A tryptophan sits amid lysines, arginines and serines on a mostly helical face of the target, a bacterial GIY-YIG nuclease family protein. The binder set against this face is a 92-residue minibinder. Every structure and binding effect described here, however plausible, is computed rather than measured.

Target sequence: MYYCYILQSQKNNHYYIGSTSDIVNRLDSHNKGCVRSTKRDIPWDLVYKKNFESRGEAMKKEKQIKSWKSRKAIERLISKNKIENPR

Starting binder sequence: QNNIILTQKEIDDIADVIFEVFEEEFEEIMNEFSSMVSVVGEDEDGDNYYEISFSDLMRFFRRIIRRARSRRKRRKLIRMRRRLIRIYRRQQ

The predicted pose of the binder on its target:
Amino acid sequence: MYYCYILQSQKNNHYYIGSTSDIVNRLDSHNKGCVRSTKRDIPWDLVYKKNFESRGEAMKKEKQIKSWKSRKAIERLISKNKIENPR
Amino acid sequence: QNNIILTQKEIDDIADVIFEVFEEEFEEIMNEFSSMVSVVGEDEDGDNYYEISFSDLMRFFRRIIRRARSRRKRRKLIRMRRRLIRIYRRQQ
């Protein structure tokens, strides 16, 4: 199982978009300062995740979200796809 | 002069109207829109300017206006299209 995910920094509300096969370990790596691109803005909250059967699909989703070039679009995605996941 | 130049605010406002009208299809329609957008420069504050073919943008709005299921939602899209036409004319 593979994931596309979005983190939000508690420090400055910046978003980070990524993909991984192990969301728990990846979030821990971000918050321990093991990832150069996110180290300055620790701590991070997981605010969105979506699972996929393949790495390619997860990476495609990551690329699509990045291509929107819009913080507002990201915020709308997050609000629509909350953990409760209503129908 | 077939291209319209848009600021970050204008990209965000287009994303917002797409969400308001097409909540369930938001990702699909946003992906379609973003595929037409190119980054063309940066100002001194690091904010991007974006470029889109004006004819492609008008065809996009024509398609999504026809997809809108209510008169109220269709009017929101038509209003945004008029704003984009005004922006384009000013750049000519």

That tryptophan is the target's Trp68. In the starting model, the binder's second helix lies against it through Phe26, Glu27, Met30, Asn31 and Ser34, while the first helix runs along the target from Lys69 to Lys80. Each design makes its replacements in the template, meaning the best design so far, which at first is the starting binder.

## Design 1: N31Y and Y50Q

With N31Y and Y50Q, the design is expected to be a much weaker binder than the template. Asn31, in the binder's second helix, hydrogen-bonds to the target's Gln64 and Trp68, and Tyr50, on a binder strand, rests against the target's Lys69. The variant has no reliable placement on the target, so its new contacts are unknown. A tyrosine may be too bulky at 31, or glutamine may lack the flat surface that supports the lysine's chain, but the effects cannot be separated. Neither replacement is kept.

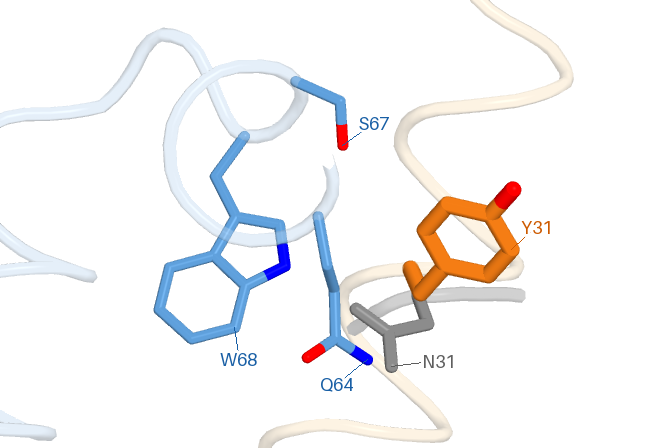
N31Y is shown with the old side chain in gray, the new one in orange, and the target's Gln64, Ser67 and Trp68 in blue. Each close-up shows one of several predicted models, with close polar atoms joined by dashes; the text follows the consensus of the predictions, so the two can differ.

## Design 2: D12H and F19M

Together, D12H and F19M are predicted to diminish binding sharply. Both lie in the binder's first helix, where Asp12 hydrogen-bonds to the target's Ser70 and touches Lys72, and Phe19 lies against the target's Arg76 and Lys80. No dependable bound arrangement emerges for the variant. Histidine gives up a negative charge beside a lysine, and methionine trades a rigid ring for a flexible chain, so either could be responsible. The template is unchanged.

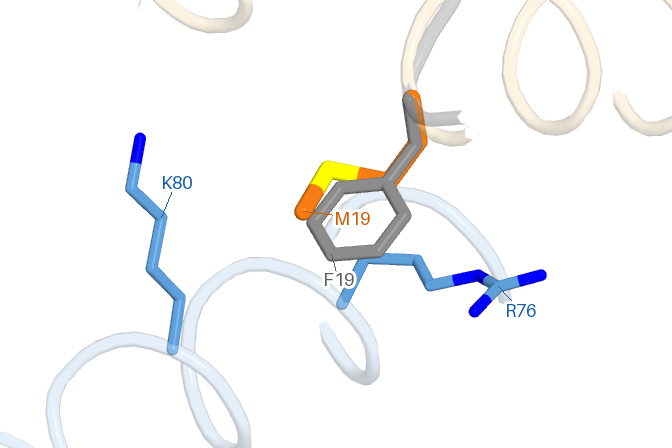
F19M is shown near the target's Arg76 and Lys80, with the variant laid onto the earlier design's pose.

## Design 3: I11M and D16E

The design carrying I11M and D16E is expected to be a stronger binder. In the binder's first helix, residue 11 only grazes the target's Trp68, Lys69 and Ser70, whether it is isoleucine or methionine. Glu16, like the aspartate before it, rests on the target's Lys72 and forms a salt bridge with Arg76. The longer acid may reach the arginine more comfortably, but the unchanged contacts do not explain the gain or assign it to either replacement. Both enter the template.

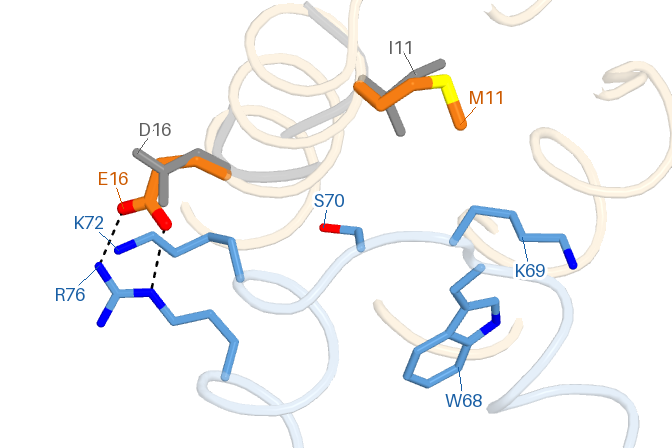
D16E and I11M are shown with the target's Trp68, Lys69, Ser70, Lys72 and Arg76.

## Design 4: D12E and E16M

Pairing D12E with E16M is predicted to diminish binding greatly. The binder's Glu12 keeps the hydrogen bond to the target's Ser70 and adds bonds to the backbone of Arg71 and Lys72. Met16 still touches Lys72 but cannot form the salt bridge to Arg76. Elsewhere, the binder's Phe19 gains a backbone hydrogen bond to that arginine, and its Ala15 loses contact with the target's Ala73. The lost charge pair plausibly outweighs the new hydrogen bonds, although the longer residue at 12 may also unsettle the helix's fit. Both are dropped.

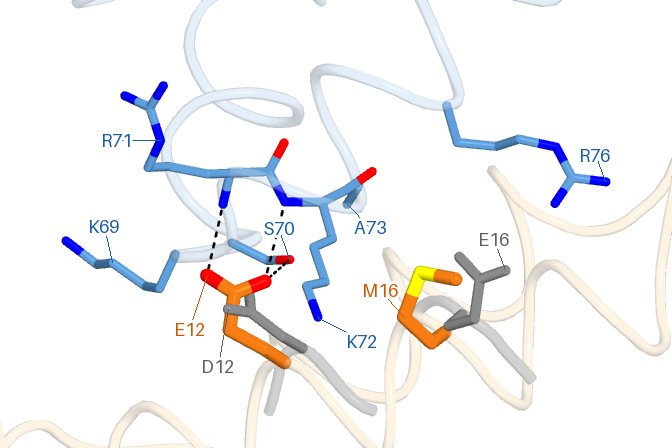
D12E and E16M are shown with the target's Lys69 through Ala73, and Arg76.

## Design 5: M11Q and E24Y

M11Q and E24Y yield what is expected to be a weaker binder. Where the binder's Met11 made only glancing contact, Gln11 hydrogen-bonds to the backbone of the target's Trp68, and the binder's Tyr50 gains a bond to the backbone of Lys69. Residue 24, in the loop between the binder's first two helices, only brushes the target's Lys80 before and after. These contacts do not account for the decline, though removing an acid near a positively charged surface may contribute. The template stays Design 3.

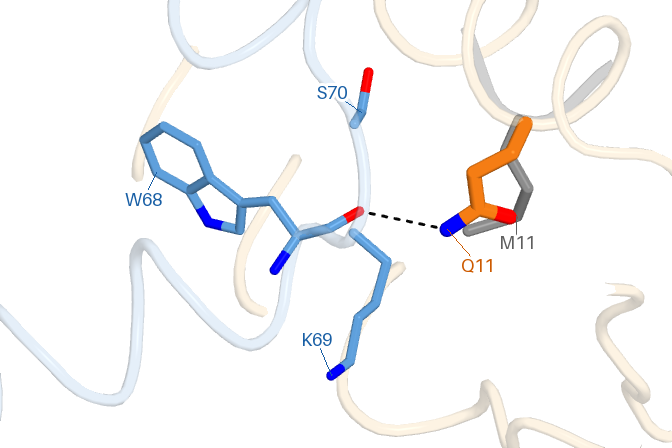
M11Q is shown beside the target's Trp68, Lys69 and Ser70.

## Design 6: E16S and E24P

The replacements E16S and E24P are predicted to diminish binding. The binder's Glu16 lies along the target's Lys72 and pairs with Arg76, whereas the short, neutral serine hardly reaches the lysine and loses the salt bridge. Pro24 in the binder's loop remains at the fringe of the target's Lys80. As in Design 4, the result suggests that position 16 needs an acid, although the proline may share the blame. Neither is carried forward.

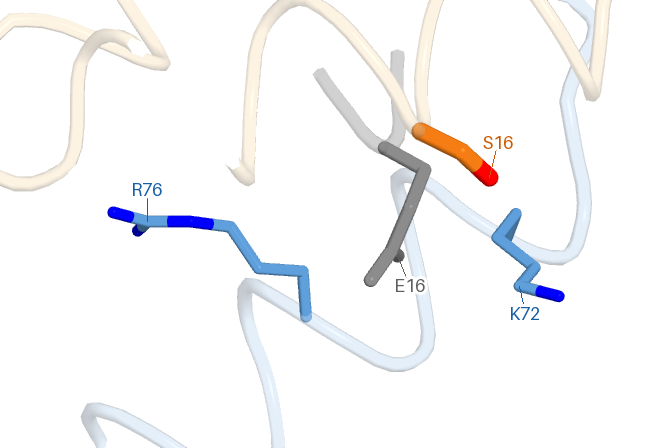
E16S is shown with the target's Lys72 and Arg76.

## Design 7: Q8F and E27N

With Q8F and E27N, a far weaker binder is expected. Gln8, in the template's first helix, hydrogen-bonds to the backbone of the target's Lys69. Glu27, in its second helix, forms a salt bridge with the target's Lys61 while lying against Trp68 and Leu77. The variant cannot be placed with confidence, so the explanation rests on chemistry: a phenylalanine side chain cannot make that hydrogen bond, and asparagine has neither glutamate's charge nor its reach. The template stands.

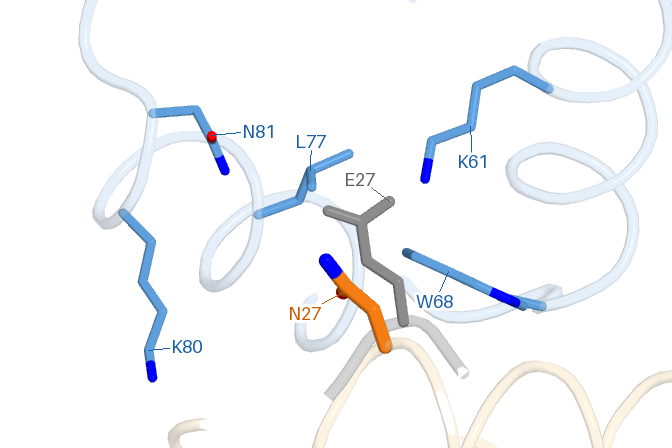
E27N is shown with the target's Lys61, Trp68, Leu77, Lys80 and Asn81.

## Design 8: E23D and E24Y

Making E23D and E24Y in the binder's loop is predicted to diminish binding substantially. Residue 23 keeps its backbone hydrogen bond to the target's Lys80, and residue 24 still only skims that lysine. Farther off, the binder's Glu16 no longer rests on the target's Lys72, a small change for so large a loss. Design 5 also carries E24Y and suffers less, which hints that aspartate at 23 does harm, perhaps by altering the loop's shape. Both are discarded.

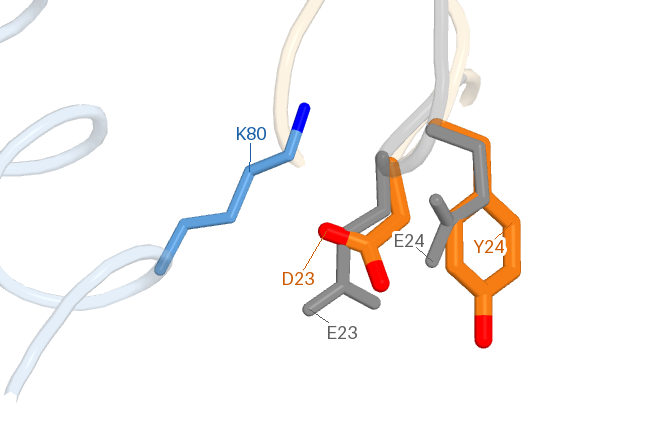
E23D and E24Y are shown near the target's Lys80.

## Design 9: D12G and A15L

The combination of D12G and A15L is expected to make a much weaker binder. In the template's first helix, Asp12 engages the target's Ser70 and Lys72, and Ala15 sits against the target's Ala73. The variant's position on the target is too uncertain to read. Glycine removes the acidic side chain and tends to loosen helices, while leucine may be too large for a spot where two alanines meet. Neither enters the template.

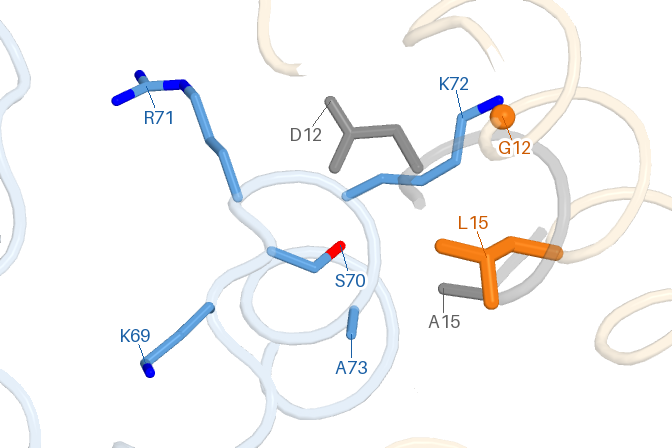
D12G and A15L are shown with the target's Lys69 through Ala73.

## Design 10: E24N and N31L

E24N with N31L is predicted to diminish binding. The binder's Asn31 hydrogen-bonds to the target's Gln64 and Trp68, but leucine has no polar group and makes only faint contact there. Binder residue 24 stays marginal to the target's Lys80. The binder's Asp12 and Ser34 gain bonds to the target backbone at Arg71 and Ser67 respectively, though Ser34 loses its close packing with Ser67. The missing hydrogen bonds at 31 are a likely cause, with the lost charge at 24 another candidate. Design 3 remains the template.

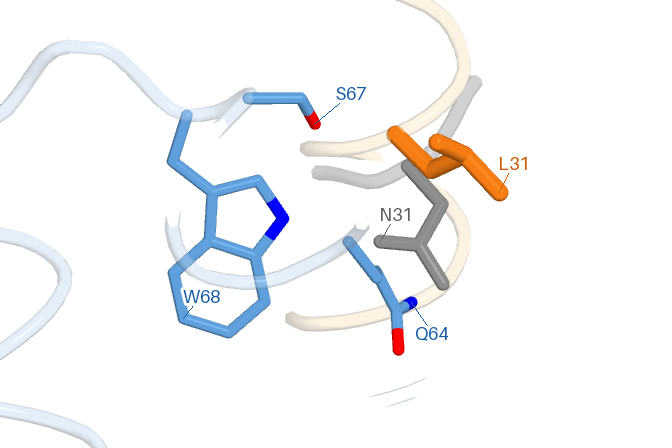
N31L is shown with the target's Gln64, Ser67 and Trp68.

## Design 11: F19M and E27M

Introducing F19M and E27M is expected to give a far weaker binder. In the template, Phe19 leans on the target's Arg76, and Glu27 reaches the target's Lys61, Trp68 and Leu77. No trustworthy complex is obtained for the variant. Methionine could offer nonpolar contact at either site, but it supplies neither the ring nor the charge. Both designs containing F19M fare badly, though neither tests it alone. The pair is set aside.

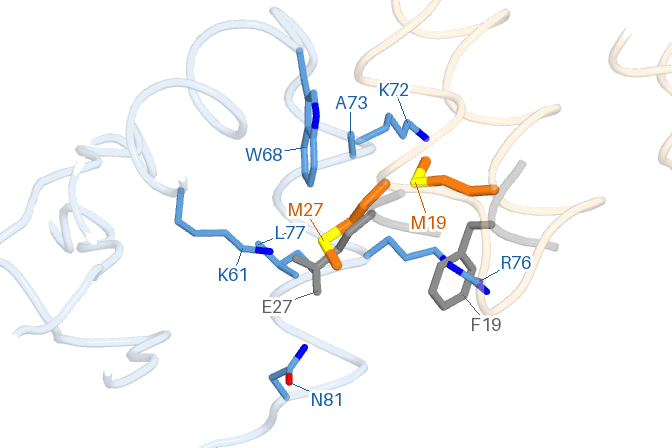
E27M and F19M are shown with target residues including Lys61, Trp68, Arg76 and Leu77.

## Design 12: E23P and N31T

Together, E23P and N31T are predicted to boost binding. The binder's Pro23 preserves the backbone hydrogen bond to the target's Lys80, and Thr31, like asparagine, hydrogen-bonds to the target's Gln64 and Trp68. Around them, the binder's Met30 gains contact with the target's Ala73, and its Asp12 and Ser34 bond to the target backbone at Arg71 and Ser67. Packing is lost between binder Phe26 and target Arg76, and between Ser34 and Ser67.

Proline may stiffen the loop in a useful shape, and threonine keeps a compact polar group at 31, but neither can be credited alone. The same new bonds to the target backbone appear in Design 10, so they are not enough to ensure a gain. Both replacements join the template.

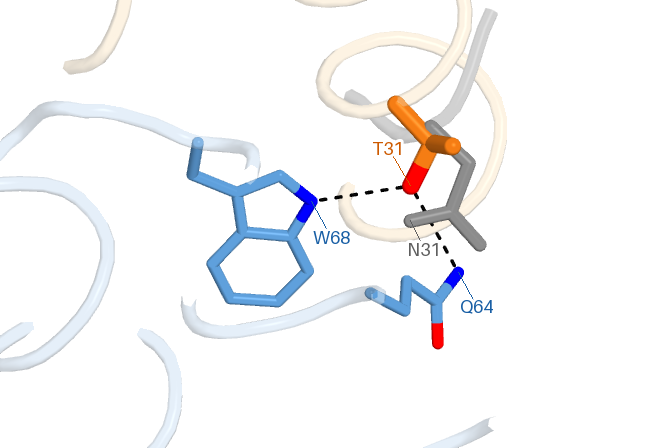
N31T is shown with the target's Gln64 and Trp68.

## Design 13: P23A and F26Q

The design with P23A and F26Q is expected to be a weaker binder. Ala23 loses the binder loop's backbone hydrogen bond to the target's Lys80. In the second helix, Phe26 covers the target's Trp68 and Ala73, whereas glutamine leaves them and merely grazes Lys80. The binder's Phe19 picks up contact with Trp68 and Ala73, but its Asp12 and Ser34 lose hydrogen bonds to the target's Arg71 and Lys69. This patch seems to prefer a nonpolar ring at 26, though a looser loop could also matter. Design 12 remains the template.

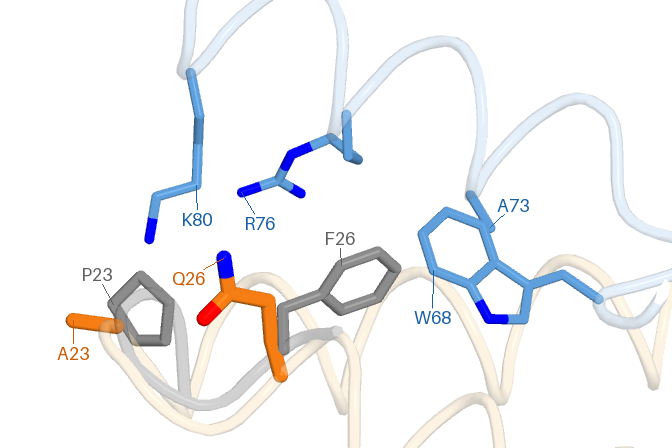
F26Q and P23A are shown with the target's Trp68, Ala73, Arg76 and Lys80.

## Design 14: E28N and R63K

E28N and R63K are predicted to leave binding about the same. Neither Glu28, in the binder's second helix, nor Arg63, in its third, has a lasting contact with the target. Afterward, Asn28 just brushes the target's Gln64 and Lys63 remains uninvolved, which fits the lack of effect. The template is retained.

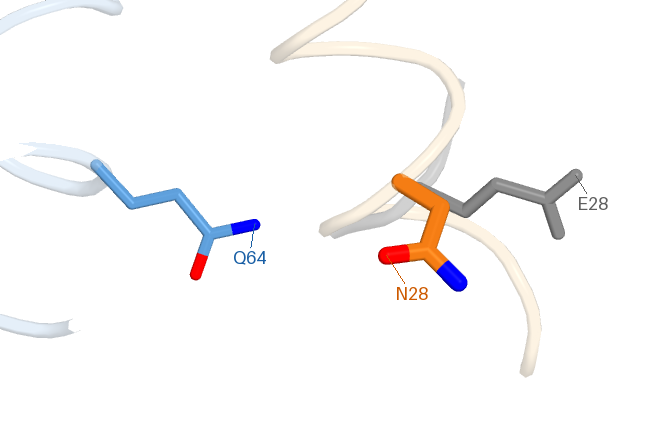
E28N is shown near the target's Gln64.

## Design 15: T7S and R83I

With T7S and R83I, the design is expected to be neither a clearly stronger nor a clearly weaker binder. Position 7 lies in a binder loop and position 83 in its fourth helix, and neither engages the target consistently before or after. That probably explains why even the loss of a charge matters little here. Neither replacement is adopted.

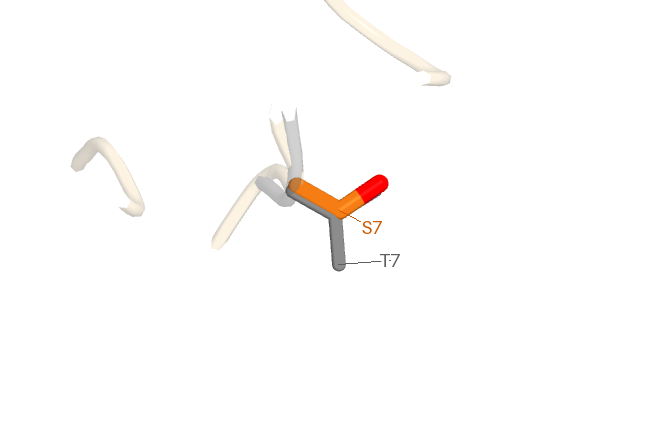
T7S is shown with no target residue close enough to be drawn.

## Design 16: E27G and S34A

Combining E27G and S34A is predicted to diminish binding severely. Glycine at binder position 27 loses the salt bridge to the target's Lys61 and the packing against Trp68 and Leu77. The binder's Ala34 still touches Trp68 and bonds through its backbone to the target's Lys69, but it lacks serine's hydroxyl and the hydrogen bonds to Ser67. The binder's Asp12 and Met30 also lose their links to the target's Arg71 and Ala73. Removing polar anchors at separate points along the second helix probably loosens its seating, and both replacements are dropped.

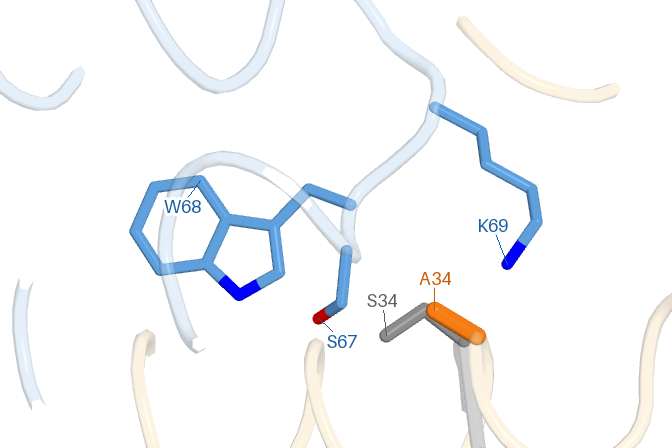
S34A is shown with the target's Ser67, Trp68 and Lys69.

## The resulting binder

The best design overall is Design 12, which carries I11M, D16E, E23P and N31T and is expected to be a much stronger binder than the starting sequence.

Final binder sequence: QNNIILTQKEMDDIAEVIFEVFPEEFEEIMTEFSSMVSVVGEDEDGDNYYEISFSDLMRFFRRIIRRARSRRKRRKLIRMRRRLIRIYRRQQ

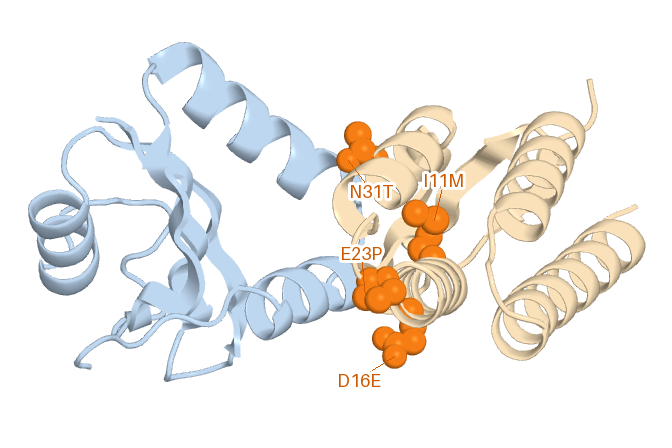
The whole final complex is shown with the target in pale blue, the binder in pale orange, and the side chains that differ from the start as orange spheres.

## What this target wants

The predictions favor a binder that covers the target's Trp68 and Ala73 with nonpolar side chains and meets the surrounding positive charges with acids. The binder's Phe26, Met30 and small Ala15 provide that cover, while its Phe19 lies against the target's Arg76 and Lys80. Among the binder's acids, Glu27 pairs with the target's Lys61, Glu16 with Arg76 and, in the final model, Glu24 with Lys80, while Asp12 bonds to Ser70 beside Lys72.

Compact polar residues are favored at binder positions 31 and 34, where they hydrogen-bond to the target's Gln64, Ser67 and Trp68, and proline suits the loop at 23. The binder's Gln8, Val39 and Tyr50 complete the interface around the target's Lys69.

Because the replacements come in pairs, each single-position preference is an inference. On the binder, the predictions argue against removing the interface acids, giving up the rings at 19 and 26, placing bulky residues at 15 or 31, or stripping the hydroxyl from 34. Extra hydrogen bonds alone do not reliably boost predicted binding, and the changes tried at the peripheral positions 7, 28, 63 and 83 make little difference.